Biochemist: The target is a RidA family protein from a Chloroflexota bacterium.

Target sequence: MSPAPSAAQLSSPGGSTRSQPPVRPMSSSTSTGTATTEQPARWRRCAPQSRNRDVGGRMSTDRTITTREAPEPRGPYVHAREHGGLVYVTAQIGRDPKTGDFVKGGFEPEFNQAIDNLEAILKASGSSLDRVVKAQIEFVDESDLDAMNRIYGRRFHEPLPARTSFGVAFLWKGAKVQIDCIAAID

Starting binder: MSEEKMVSIKVPFFLDVDGFPVKIVYQVEVPAGLSEEEKKKIFKEKQKELRKRIEKGMRKAGVKYEFR

Here is the predicted structure of the unmutated complex.
Amino acid sequence: MSPAPSAAQLSSPGGSTRSQPPVRPMSSSTSTGTATTEQPARWRRCAPQSRNRDVGGRMSTDRTITTREAPEPRGPYVHAREHGGLVYVTAQIGRDPKTGDFVKGGFEPEFNQAIDNLEAILKASGSSLDRVVKAQIEFVDESDLDAMNRIYGRRFHEPLPARTSFGVAFLWKGAKVQIDCIAAID
Amino acid sequence: MSEEKMVSIKVPFFLDVDGFPVKIVYQVEVPAGLSEEEKKKIFKEKQKELRKRIEKGMRKAGVKYEFR
Repeated sequence: MSPAPSAAQLSSPGGSTRSQPPVRPMSSSTSTGTATTEQPARWRRCAPQSRNRDVGGRMSTDRTITTREAPEPRGPYVHAREHGGLVYVTAQIGRDPKTGDFVKGGFEPEFNQAIDNLEAILKASGSSLDRVVKAQIEFVDESDLDAMNRIYGRRFHEPLPARTSFGVAFLWKGAKVQIDCIAAID
Repeated sequence: MSEEKMVSIKVPFFLDVDGFPVKIVYQVEVPAGLSEEEKKKIFKEKQKELRKRIEKGMRKAGVKYEFR
């Protein structure tokens, strides 16, 4: 596990002052001589990764994310919450993020817009549709099932998410479909 | 009740992602008895660490981003 090349020998790109000595991150160089002991290099963390700054906190990667590229939440929730290396994304319906109105044209435009909104939130979280591990879809009209599967199959790629989908009597404000997900954060 | 009381320090970031405003707020739990100076030190250290994490994620997501 190597730290990123932080500046040790780097000539600064882009205008930083010249003669800045490259600052290799404190090399987590572990080797101090050829001890005959068998310390697995991989086991020895390079930095005293004391999580250096975690002294005062049991910090997780917990965070909340909102983006203006998706419709504003209409209640006490956020677009996404990260916990434990996963991001949990609130359900999205086919609303245009700029106007708040449902897109026109029926099920297929609504579902594509819902996925666009989901994708915007994932990107703002540093994730992507390709990192979704679980998706959940609710829809109102059984006759939309084939279109749903076709659009889903075009928007999600290998490795495919685990998926739950089912019909419901209605969705918020007459939406034809909604989708939420859990995705990995790298 | 836990054996040590904790409080949450919020570490917010504001940025543009592909031209859209984005707000990301981390929550960091620290012992409740820390001095203000200790809390400030932790905040600054977390700000630097978490900014790097955000940058890494944005580069992996392939988006244009800029912190405000």

Structural biologist: All structures and binding outcomes here are computed, not measured.

Biochemist: For the first round, predict how E29->S + I54->Y in the binder affects complex formation.

Structural biologist: It is predicted to be disfavoured, so the start remains the incumbent. Binder E29, on strand 2, only grazes target G56, G57 and R58, while I54, on helix 1, grazes target R63. The variant has no reliable pose, and such faint contacts don't explain the loss.

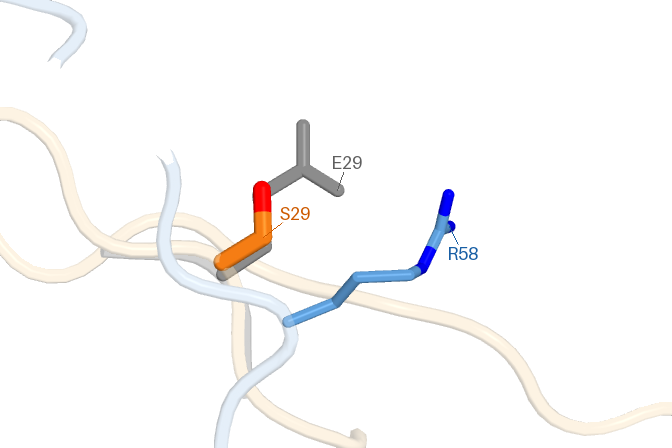
E29->S overlaid on the incumbent's pose near target R58, with old side chains gray, new ones orange and target residues blue. Dashes in these pictures mark polar contacts in a single prediction; a bond that most other predictions lack is treated as absent in the text.

Biochemist: Can K23->S + V30->A out-bind the incumbent?

Structural biologist: No, it is predicted to fall far short, with no dependable pose. On binder strand 2, K23 makes a backbone hydrogen bond with target T66, and V30 rests against target G56. Serine keeps the backbone groups, but both smaller residues may support the strand less well.

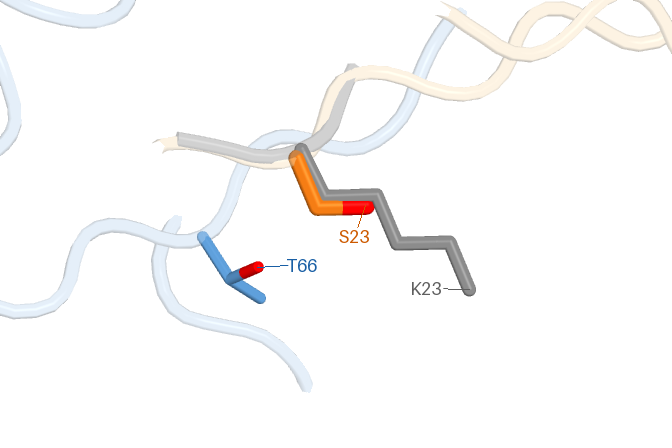
K23->S overlaid on the incumbent's pose, beside target T66.

Biochemist: Is Y26->W + P31->H + E45->K expected to increase affinity?

Structural biologist: No, a decrease is expected. Tryptophan preserves binder Y26's packing against target T61 and R63, but lacks its hydroxyl and loses the hydrogen bond to R63. Binder H31 gives up proline's contact with target G56, and K45, on helix 1, loses a faint touch on target R53. Any of these could contribute.

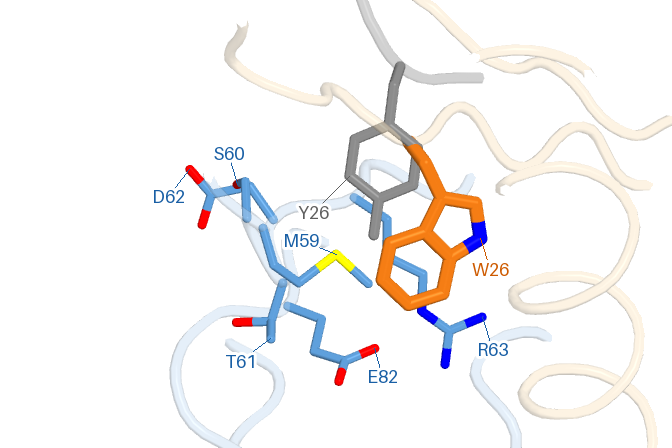
Y26->W near target T61 and R63.

Biochemist: Does Q27->N + K46->M + E49->Q improve or worsen binding?

Structural biologist: It improves predicted binding and becomes the incumbent. Binder N27, on strand 2, keeps the backbone hydrogen bond with target D62 and adds another to that residue, perhaps because the shorter amide is better placed. On helix 1, M46 loses lysine's contact with target M59, and Q49 loses a marginal one with target R51. The extra bond is a plausible cause, though not isolated.

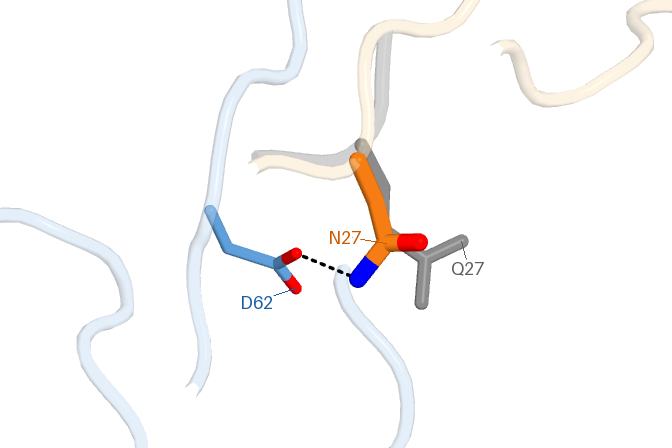
Q27->N beside target D62.

Biochemist: Does F20->I + N27->E + V63->L hurt binding?

Structural biologist: Yes, badly, in the prediction, and no pose is trustworthy. Binder F20, on strand 2, lies against target R68 and E69, and loop residue V63 against target K123. Isoleucine removes a broad aromatic face, leucine adds bulk, and E27 would put an acid beside target D62, which could repel it.

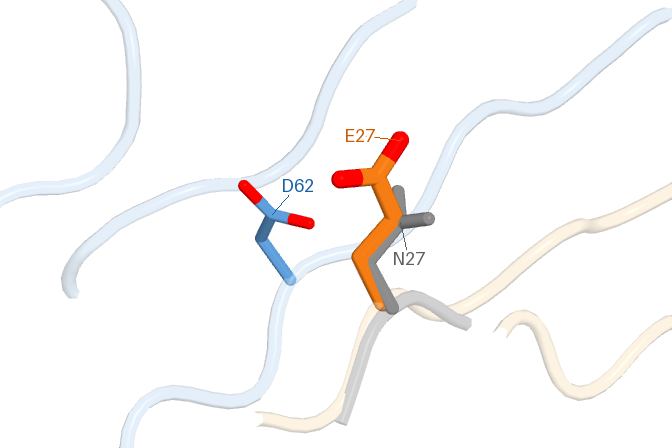
N27->E overlaid on the incumbent's pose, beside target D62.

Biochemist: What would you expect V22->M + V25->K to do to binding strength, if anything?

Structural biologist: Probably weaken it greatly; the prediction settles on no pose. Binder V22 nestles against target T67 and A124, while V25 pairs its backbone with target T64. Valine's branched side chain suits strands, so replacing both with long, flexible residues may loosen this pairing.

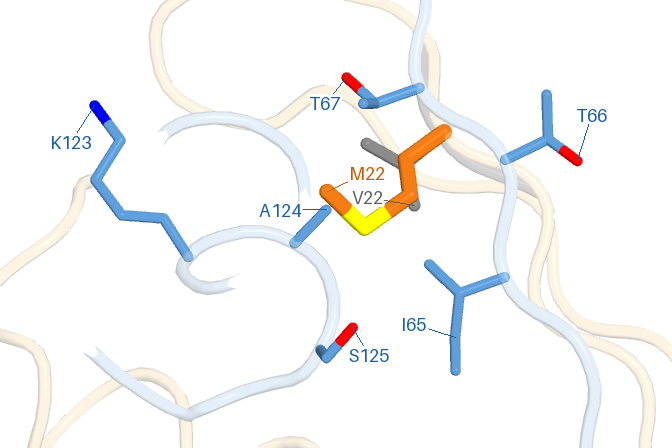
V22->M overlaid on the incumbent's pose, near target T67 and A124.

Biochemist: Predict the effect of P21->V + Q49->N + M58->L on complex formation.

Structural biologist: It is predicted to be strongly disfavoured, without a reliable pose. Binder P21, on strand 2, both touches target R68 and hydrogen-bonds to its backbone. On helix 1, M58 meets target A124, while Q49 has no lasting contact. Losing proline's rigidity or methionine's reach could matter.

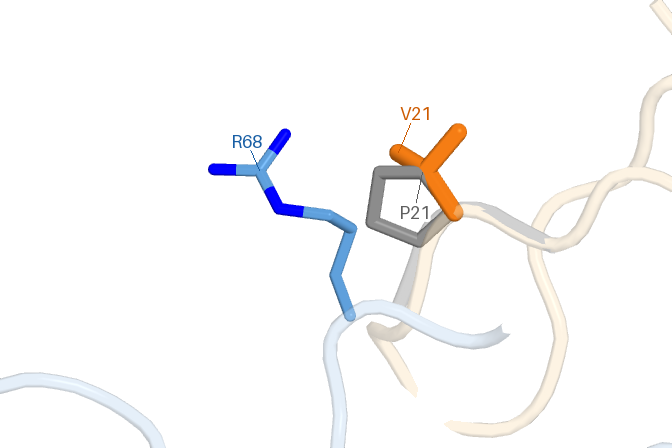
P21->V overlaid on the incumbent's pose, beside target R68.

Biochemist: Can F20->E + I24->R out-bind the incumbent?

Structural biologist: No, it falls far short in the model and cannot be placed confidently. Both substitutions put charges where strand 2 uses nonpolar packing. Binder E20 would lie near target E69. Binder I24 sits against target R63 and I65, where arginine would meet a like charge and a hydrophobic side chain.

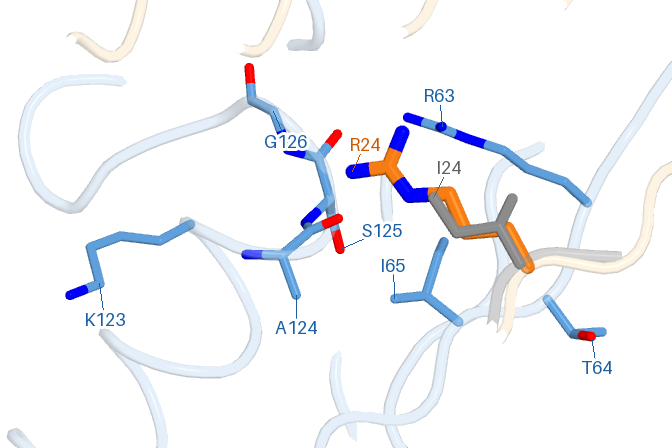
I24->R overlaid on the incumbent's pose, near target R63 and I65.

Biochemist: Is M6->Y + Q49->V expected to increase affinity?

Structural biologist: No, a decrease is expected. Neither binder position, on strand 1 and helix 1 respectively, has a steady contact beforehand. Afterwards the pose shifts: Y6 meets target R58, V49 brushes target R42, and binder M46 reaches target M59. These added contacts don't explain the decline.

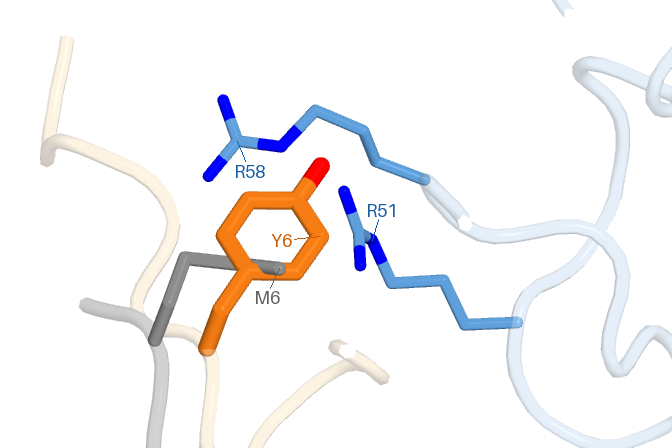
M6->Y with target R51 and R58.

Biochemist: Can you tell me whether V22->H + P31->H improves or worsens binding?

Structural biologist: It worsens predicted binding greatly, leaving no credible pose. Binder P31 has no steady contact in the incumbent, so suspicion falls on position 22, where a polar ring may fit poorly against target T67 and A124. Losing proline could also affect the fold.

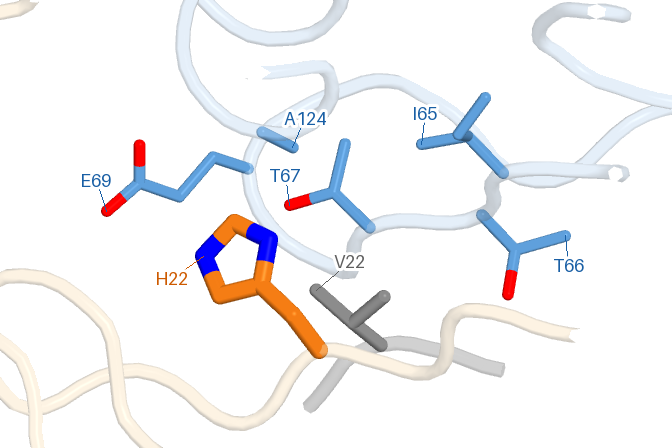
V22->H near target T67 and A124.

Biochemist: Does V22->I + V28->Q + E29->M hurt binding?

Structural biologist: Yes, severely, according to the prediction, and the pose becomes uncertain. In the incumbent, binder V28 touches target T61, and E29 pairs its backbone with target S60. Isoleucine adds just one carbon at position 22, so either that site is tight or the changes further along the strand do the damage.

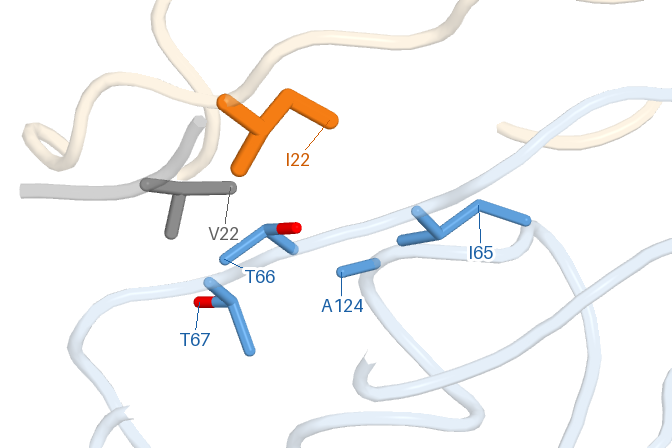
V22->I near target T67 and A124.

Biochemist: What do you expect F20->M + K23->D to do to binding strength?

Structural biologist: Probably weaken it a great deal; no convincing pose is predicted. Methionine is nonpolar but lacks the flat ring that binder F20 lays on target R68 and E69. Aspartate is a poor strand former and may disturb position 23's pairing with target T66.

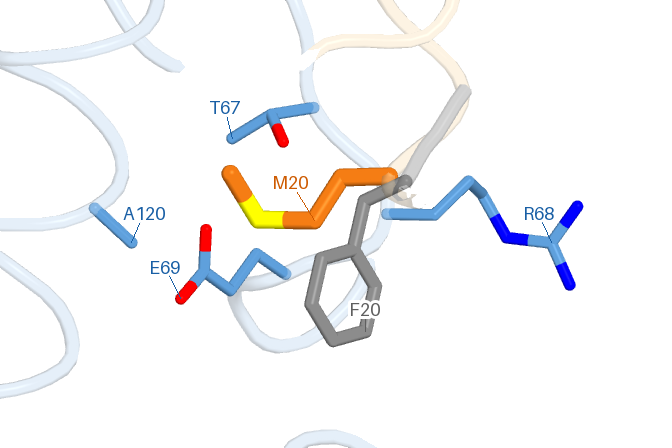
F20->M overlaid on the incumbent's pose, near target R68 and E69.

Biochemist: Predict how V22->F + I24->L + K60->H affects complex formation.

Structural biologist: It is predicted to be heavily disfavoured, with no secure pose. Phenylalanine may crowd target T67 and A124, while leucine changes the shape presented to target R63 and I65. On binder helix 1, histidine replaces the long, positive K60 that rests against target D186. Their effects can't be separated.

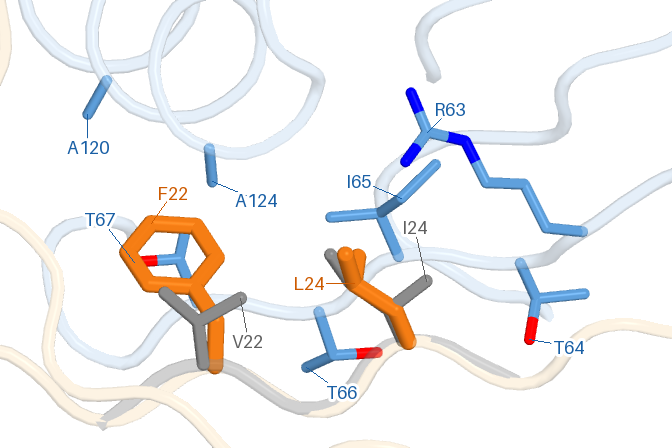
V22->F + I24->L overlaid on the incumbent's pose, near target R63, I65, T67 and A124.

Biochemist: Can K44->E + G57->M out-bind the incumbent?

Structural biologist: Yes, it is predicted to, and it becomes the incumbent. Binder G57, on helix 1, hardly reaches target G126, whereas methionine packs against target R63 and I185. It probably fills unused space, and may also steady the helix. Position 44 has no stable contact either way, though an indirect contribution remains possible. The pose shifts: binder M58 gains target G126, and binder Y26 gains contact with target T61 but loses its hydrogen bond to target R63.

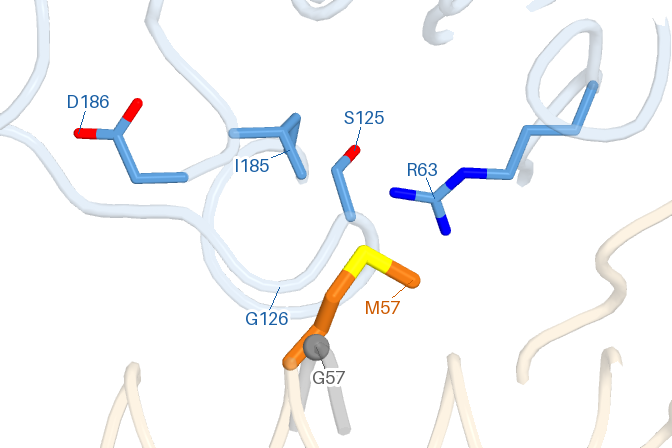
G57->M near target R63 and I185.

Biochemist: Is D18->R + E66->K expected to increase affinity?

Structural biologist: Yes, an increase is expected, and both are kept. Binder loop residue D18 forms a salt bridge with target K123 but sits near the like charge of target E69. In a shifted pose, arginine bridges to E69 and still packs against K123. Trading repulsion for attraction is the likely benefit, although position 66, on strand 3, also changes, without steady contact before or after.

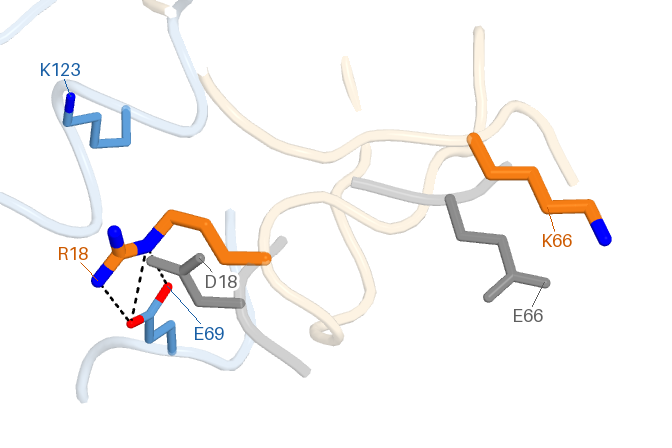
D18->R + E66->K, with target E69 and K123.

Biochemist: Which design is best overall?

Structural biologist: The one carrying D18->R + Q27->N + K44->E + K46->M + E49->Q + G57->M + E66->K. Its predicted binding is far better than the start's, and its modelled interface is confident.

Final binder: MSEEKMVSIKVPFFLDVRGFPVKIVYNVEVPAGLSEEEKKKIFEEMQKQLRKRIEKMMRKAGVKYKFR

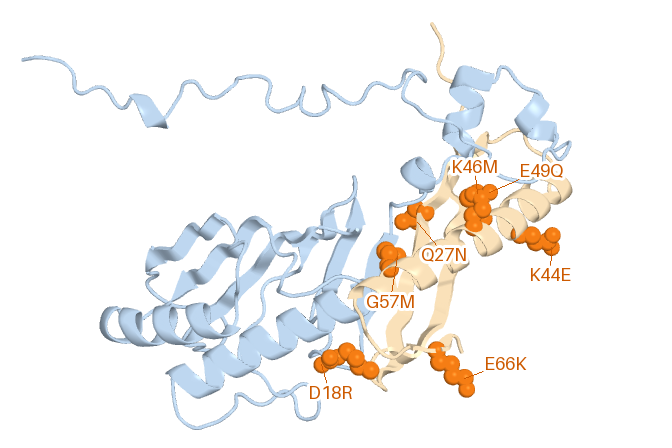
The final complex, with the target pale blue, the binder pale orange and side chains that differ from the start as orange spheres.

Biochemist: What does this target want from a binder?

Structural biologist: The predictions favour a strand that pairs through binder P21, K23, V25 and N27 with the backbone of target R68, T66, T64 and D62. N27's extra hydrogen bond is absent from the final model, so it seems dispensable. Between those positions, they favour aromatic F20 against target R68 and E69, compact V22 against target T67 and A124, branched I24 against target R63 and I65, and Y26 against target S60, T61 and R63.

Around the strand, they favour a positive residue at binder position 18 for target E69, and a long nonpolar one at 57 for target R63 and I185. Binder R53 adds a salt bridge with target E82, while binder M58 and A61 cover target G126, and binder V63 meets target K123.

Avoid acids facing target D62 or E69, and be wary of altering binder positions 20 to 25. Every variant touching that stretch is predicted to bind far worse, although each carries several substitutions, so none is individually to blame.